# A minibinder against a ParB domain protein nuclease

The target was a ParB domain protein nuclease, possibly just one domain of the full protein.

Target sequence: MKVTNIKISKIREHEAIDPNHLEKVKKMIFRSGFFKEPIVIDKKTLIVLDGHHRLNSCRKLGLKKIPCLLVNYLKDKKIRVIGRRDNIFVSKNKVIEMGLSGKVFPHKTTKHRIPNRIKSLKIPIKLLL

The starting design was a helical minibinder of 83 residues.

Starting sequence: NRDEEELERFIELLKAISAAPGRYSAAEVDRAGEEFLRVVEKLMRAGRATERDMLTANNWAKLLKKLGRNELARRFERFLAAW

Predicted starting complex, target first:
């Protein structure tokens, strides 16, 4: 897995955010001046798998790029997705379908299990301006 | 847009000074910081300062403090506190 700074304008989303949590994440990024944990995106489609709040916080702060861990989502069998709402079916293909359509699931719909993640970075936010 | 071009110049100066502080005199750092502060204060008074501008100002304050430019850093911190 490789960490790369990706233009925020190119990244697609599959799940809505919680506005209160968004503000908390935004404040933490602003105050620390560092980006600590890369978001996880699909290499082929640039769809966010994990990190919607971090992405949206960086967007609101006017950053141009965000550190991403690129994965081969559909081919990597160790990556799993779990549905968190009883009335919503979730699969990897459904996540891709949502991300490509421009629609989003309600917040807290999907949970991704991604083994061997890079957990801690210290990227100065000024490099992402 | 001239304001956007001017603000991007100060982002590039922030990055350049951060990467190679030894290439810049204290006077050059102060001049660049003072120039940026004047622009962003004008935008704040006009209600046009963006979150990006404030994030940039915060990073200028941190750079100035790191380089021992404490008087100017304090001016930035007062500006940020008003936001």

The site on the target combined hydrophobic residues (Phe30, Leu61, Leu63, Ile125 and the C-terminal Leu129) with basic ones (Lys26, Arg31, Lys60, Lys64 and Lys126). The binder met it mainly through helices 1 and 3. No experiments were used: all structures and binding effects here were computational predictions. Each mutant was made from the running best, initially the starting design.

## Contacts from helices 1 and 3

The first mutant combined p.Lys15Tyr and p.Glu51Ala. Binder Lys15 had hydrogen-bonded to the backbone of target Leu129, and Glu51 had formed a salt bridge with target Lys26. This binder was predicted to underperform the running best by a wide margin. No reliable pose emerged, and either lost polar contact could have been responsible.

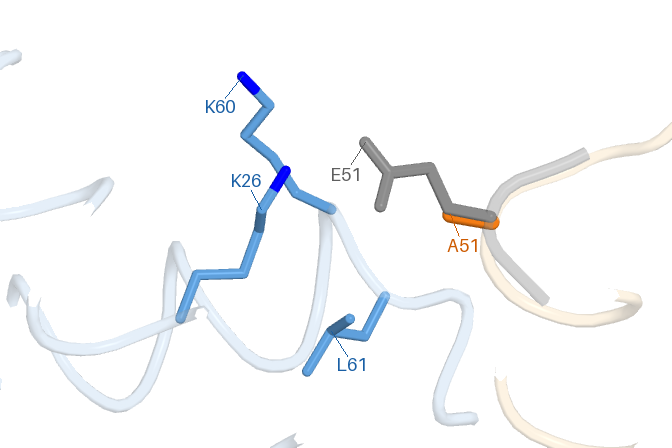
The p.Glu51Ala mutation near target Lys26, Lys60 and Leu61, overlaid on the earlier pose, with the old side chain gray, the new one orange and target residues blue. In every panel, a dashed line is a polar contact in that particular model; the description keeps to bonds found in a majority of the models.

Mutation p.Glu51Arg reversed the charge of target Lys26's salt-bridge partner. It rendered the modelled binder far less sticky, with no dependable placement. Arginine probably replaced attraction with repulsion in this lysine-rich patch.

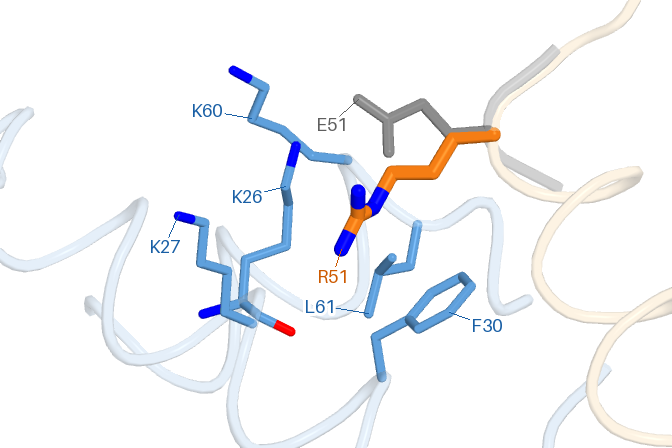
The p.Glu51Arg mutation near target Lys26, Phe30 and Lys60, overlaid on the earlier pose.

The p.Asn59Trp mutant altered a helix 3 residue that rested against target Lys126. It was predicted to be much the weaker binder, and its pose was uncertain. The indole ring may have been too large for the space.

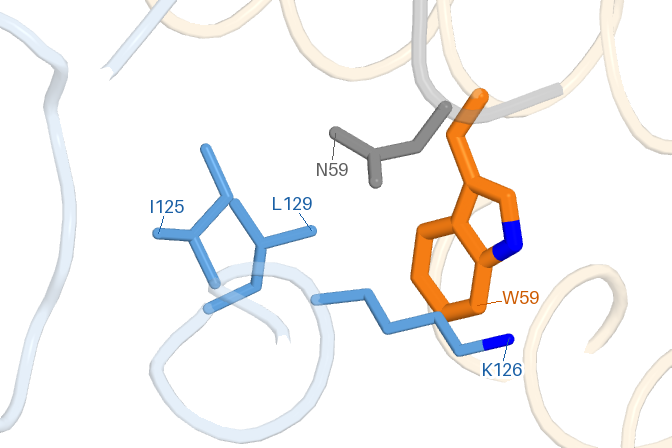
The p.Asn59Trp mutation near target Ile125, Lys126 and Leu129.

Next, p.Glu51Arg, at the salt bridge, was paired with p.Met54Gln, where methionine grazed target Phe30. Predicted binding fell far below the running best, without a trustworthy pose. The arginine had done the same alone, so little could be learned about the glutamine.

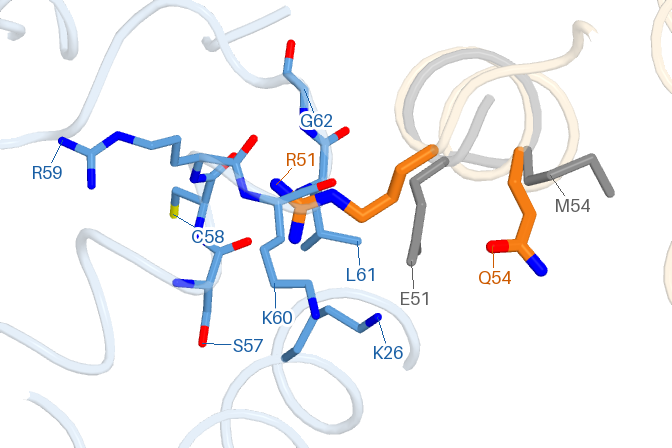
The p.Glu51Arg and p.Met54Gln mutations near target Lys26, Lys60 and Leu61, overlaid on the earlier pose.

Mutation p.Met54Phe put an aromatic ring at that same light contact with target Phe30. It made the binder much less sticky in the model, which could not place it reliably. A rigid ring perhaps fitted poorly where flexible methionine could adapt.

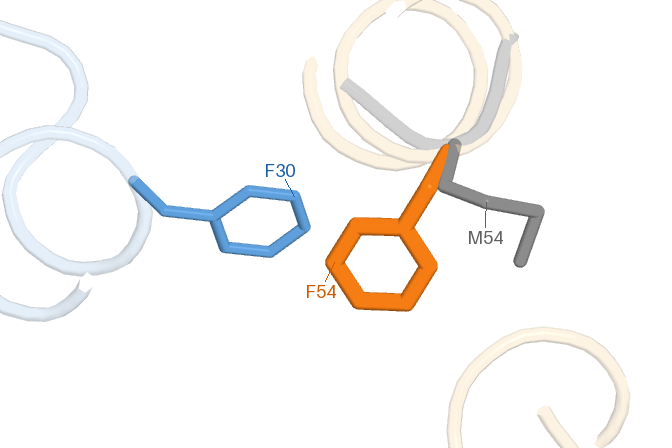
The p.Met54Phe mutation near target Phe30, overlaid on the earlier pose.

The p.Leu14Ile mutant changed a helix 1 residue lying against target Lys126. It was computed to bind far more weakly and had no clear pose. The contacts did not explain so large an effect, though isoleucine's β-branch may have disturbed helix packing.

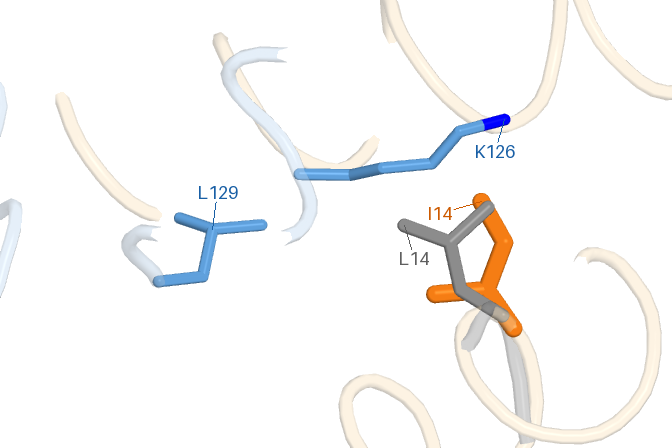
The p.Leu14Ile mutation near target Lys126 and Leu129, overlaid on the earlier pose.

Together, p.Lys15Leu and p.Glu51Ala replaced the residues bonding to the backbone of target Leu129 and to target Lys26. The mutant was predicted to trail the running best badly, with its position unresolved. Leucine, like tyrosine, did not offset the loss of these polar contacts, whose separate shares stayed unknown.

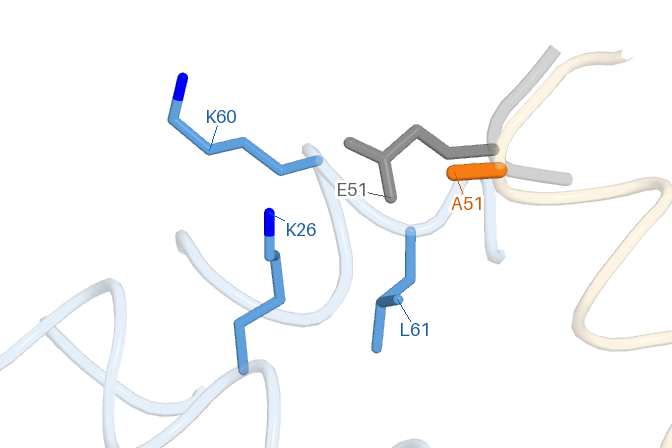
The p.Glu51Ala mutation near target Lys26, Lys60 and Leu61.

## The target's C-terminal end and the binder's outer positions

Mutation p.Thr56Val changed a helix 3 threonine that only brushed target Leu129. It rendered the binder far stickier in the prediction, and this mutant became the running best. Valine packed against Leu129, while binder Lys15 lost its hydrogen bond to that residue and binder Leu55 stopped packing on it. Exchanging a hydroxyl for a methyl probably gave the target leucine a better nonpolar partner of nearly unchanged size.

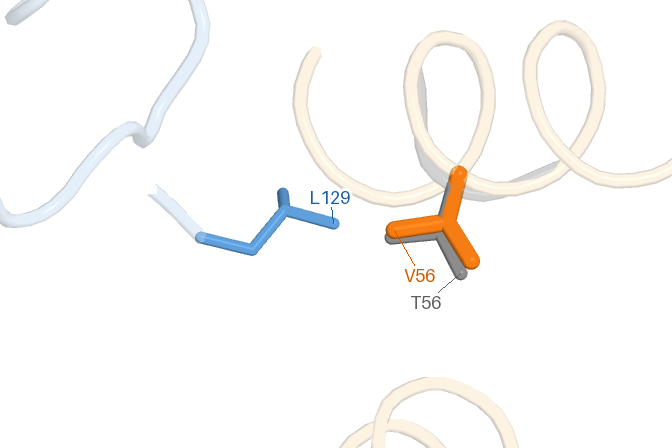
The p.Thr56Val mutation beside target Leu129.

A mutant with p.Val39Ala in helix 2 and p.Phe76Tyr in helix 4 altered positions with no persistent target contact. It was predicted to be neither appreciably stronger nor weaker, and was not kept. The new residues also stayed off the interface, which likely explained the result.

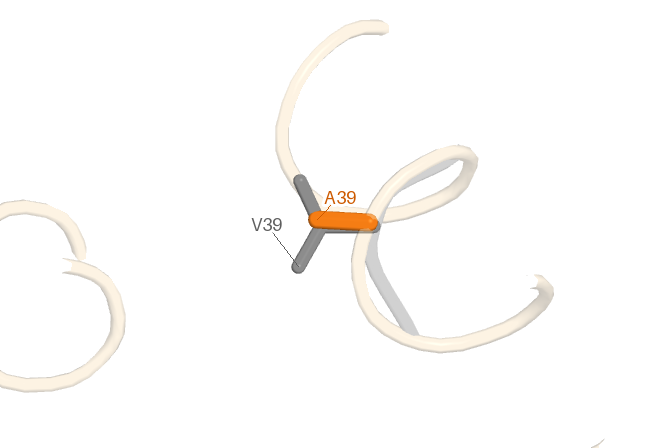
The p.Val39Ala mutation, with no target residue close enough to draw.

Mutation p.Ser18Trp replaced a helix 1 serine that both touched and hydrogen-bonded to target Lys126. This binder fell well short of the running best in predicted binding. Tryptophan still packed on the lysine but made no hydrogen bond, suggesting that a small polar group served better than bulk.

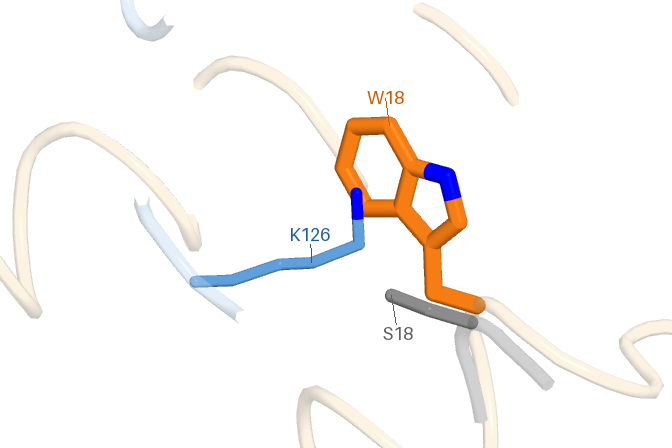
The p.Ser18Trp mutation beside target Lys126.

Mutation p.Arg52Ser shortened a residue that hydrogen-bonded to the backbone of target Gly62 and packed on target Gly62, Lys64 and Leu129, despite sharing the lysine's charge. It left the modelled binder far less sticky, with no settled pose. Serine probably could not reach these partners, a loss outweighing any relief from repulsion.

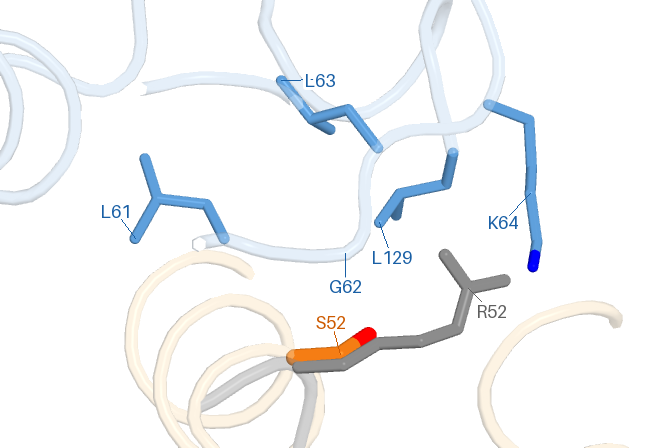
The p.Arg52Ser mutation near target Gly62, Lys64 and Leu129, overlaid on the earlier pose.

Another mutant carried p.Ala26Asp and p.Arg38Ala, both at helix 2 positions without lasting target contact. Its predicted binding was about the same, and the running best stood. Neither new residue engaged the target, so extra negative charge this far from the site apparently did little.

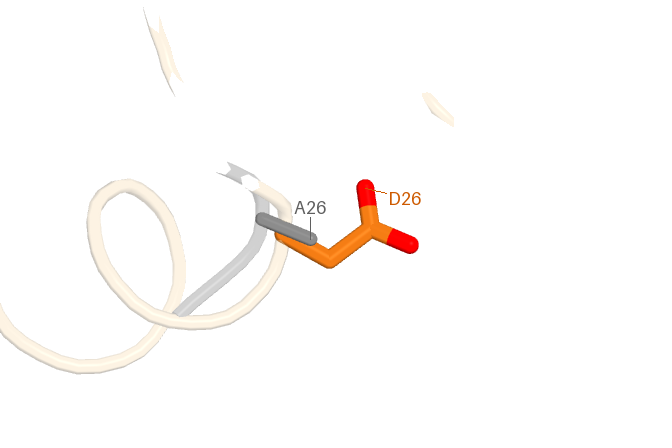
The p.Ala26Asp mutation, with no target residue close enough to draw.

## The face of helix 3

Mutation p.Val39Ala, away from the interface, was combined with p.Asn59Leu, where asparagine by then only skimmed target Lys126. This binder was predicted to outbind the running best by a wide margin, and both mutations were carried forward. Leu59 packed on Lys126, plausibly along the lysine's nonpolar stem, while Ala39 made no steady contact. That pointed to the leucine, although no mutant isolated it.

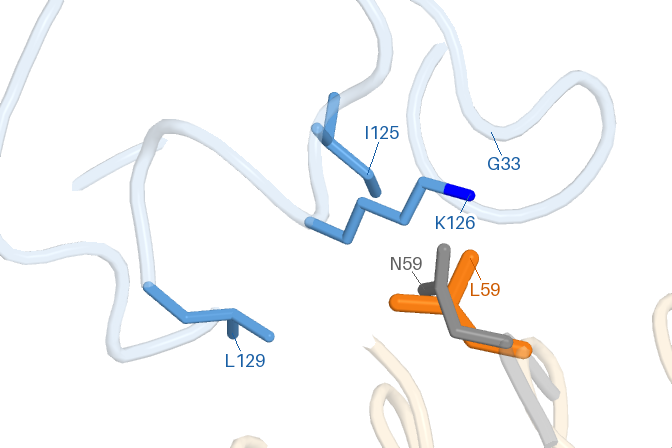
The p.Asn59Leu mutation near target Ile125, Lys126 and Leu129.

Mutations p.Leu14Asn and p.Glu51Arg changed a now marginal contact with target Lys126 and the salt bridge to target Lys26. They made the binder much less sticky in the model, and no convincing pose remained. Charge reversal could again have sufficed, leaving the asparagine's effect unclear.

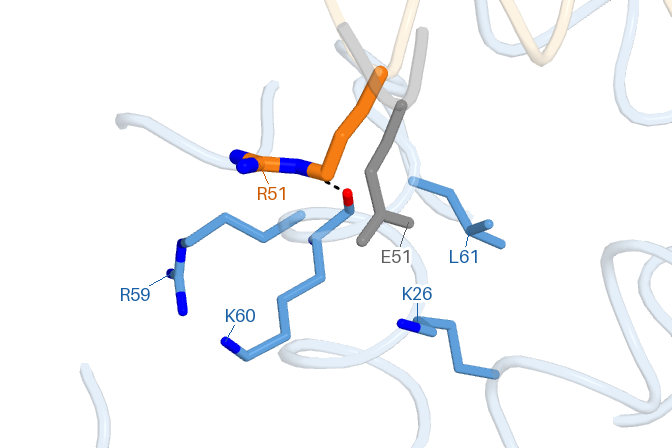
The p.Glu51Arg mutation near target Lys26, Lys60 and Leu61.

A mutant with p.Glu51Pro and p.Val56Ser altered both the bridge to target Lys26 and the packing on target Leu129. It was predicted to be by far the weaker binder. Pro51 lay against target Leu61, and Ser56 scarcely reached Leu129. Binder Lys15 regained its hydrogen bond to Leu129 and packed there, and binder Arg52 formed a backbone-to-backbone hydrogen bond with Leu61. These gains apparently could not repay the lost salt bridge and valine packing, and proline may also have strained the helix.

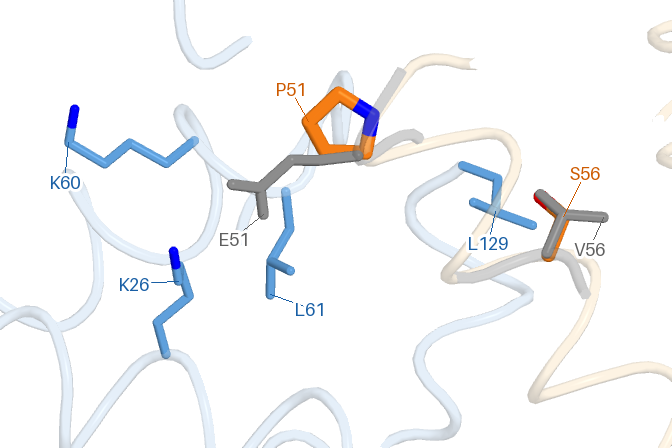
The p.Glu51Pro and p.Val56Ser mutations near target Lys26, Leu61 and Leu129.

Mutation p.Glu51Asp shortened the acid paired with target Lys26. This binder was predicted to underperform the running best, though less severely than the other position 51 mutants. The salt bridge survived, so glutamate's extra reach or greater helix propensity may have made the difference.

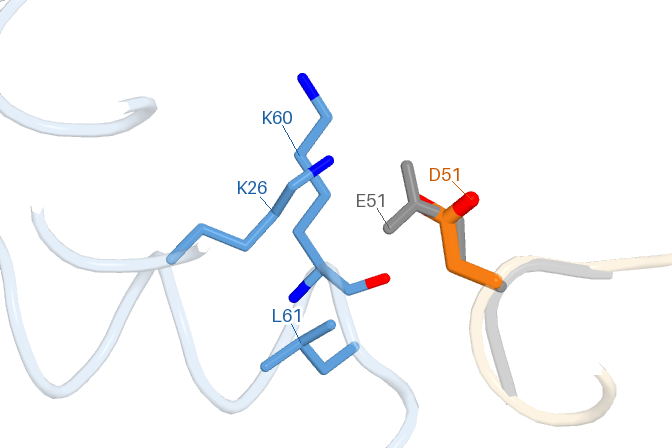
The p.Glu51Asp mutation near target Lys26, Lys60 and Leu61.

Mutation p.Leu55Gln replaced a leucine nestled among target Phe30, Leu63 and Ile125. It sharply reduced the binder's computed stickiness, and the pose became unreliable. Burying a polar amide in this hydrophobic patch was probably costly.

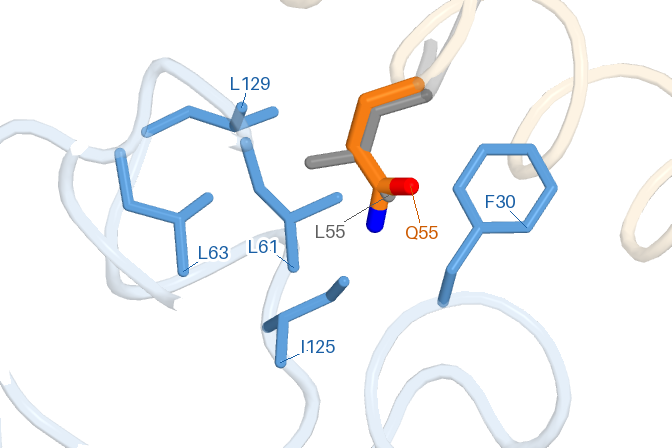
The p.Leu55Gln mutation near target Phe30, Leu63 and Ile125.

The p.Leu59Ile mutant swapped the leucine on target Lys126 for its isomer. It was predicted to be the weaker binder. Isoleucine kept that contact and added one with target Ile125, so the contacts alone did not explain the decline. Its β-branched shape may have suited the helix less well.

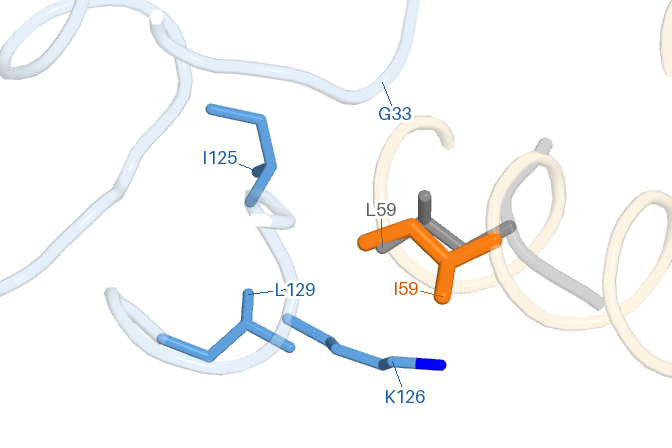
The p.Leu59Ile mutation near target Ile125 and Lys126.

Mutations p.Glu51Ala and p.Leu55Ala truncated the partner of target Lys26 and the leucine against target Phe30, Leu63 and Ile125. The binder was predicted to lag far behind the running best. Ala51 packed on target Leu61, while Ala55 only grazed Phe30 and Leu61. The missing salt bridge and the underfilled hydrophobic patch probably both contributed.

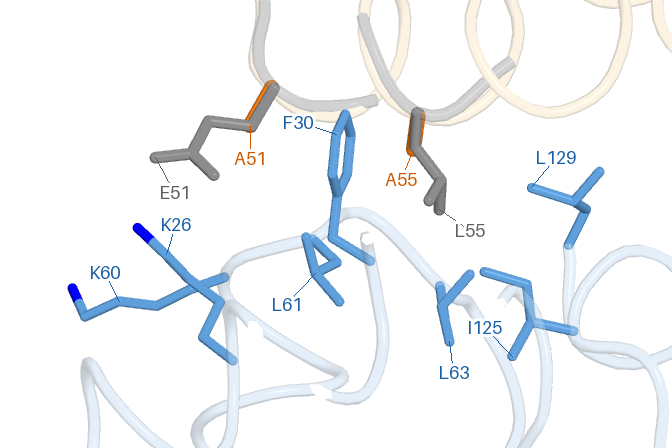
The p.Leu55Ala and p.Glu51Ala mutations near target Lys26, Phe30, Leu63 and Ile125.

## The complex as a whole

The overall best design carried p.Val39Ala, p.Thr56Val and p.Asn59Leu. It was predicted to bind far better than the starting design, with a confidently modelled interface.

Final sequence: NRDEEELERFIELLKAISAAPGRYSAAEVDRAGEEFLRAVEKLMRAGRATERDMLVANLWAKLLKKLGRNELARRFERFLAAW

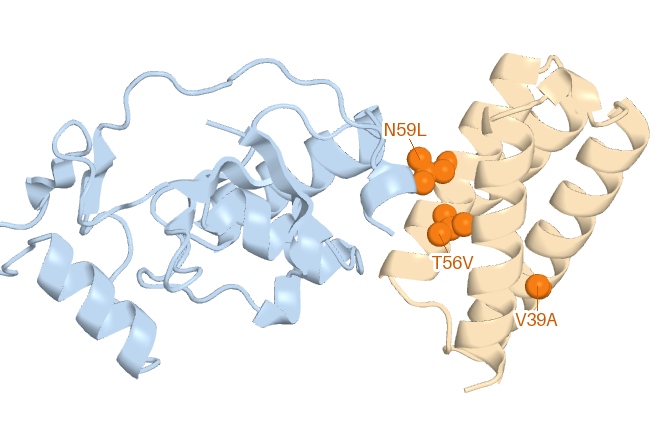
The final complex, with the target pale blue, the binder pale orange and side chains that differ from the start as orange spheres.

## What the target wanted from a binder

The predictions favored medium-sized aliphatic side chains along binder helix 3: Leu55 against target Phe30, Leu63 and Ile125, Val56 against target Leu129, and Leu59 against target Lys126. Around these, they favored specific polar partners: glutamate at binder position 51 for target Lys26, a long arginine at 52 for the backbone of target Gly62, and a small serine at 18 to hydrogen-bond with target Lys126.

Binder Ile11 on target Leu129, Asn58 and Trp83 on target Phe30, and Lys62 on the backbone of target Arg31 completed the interface but were never varied. Binder Leu14 and Met54 were best left alone despite their light contacts, whereas the changes tried away from the site seemed to matter little.

The predictions argued against positive charge at binder position 51, large aromatic rings at 18, 54 or 59, isoleucine in place of leucine at 14 or 59, and polar or undersized side chains at 55 and 56.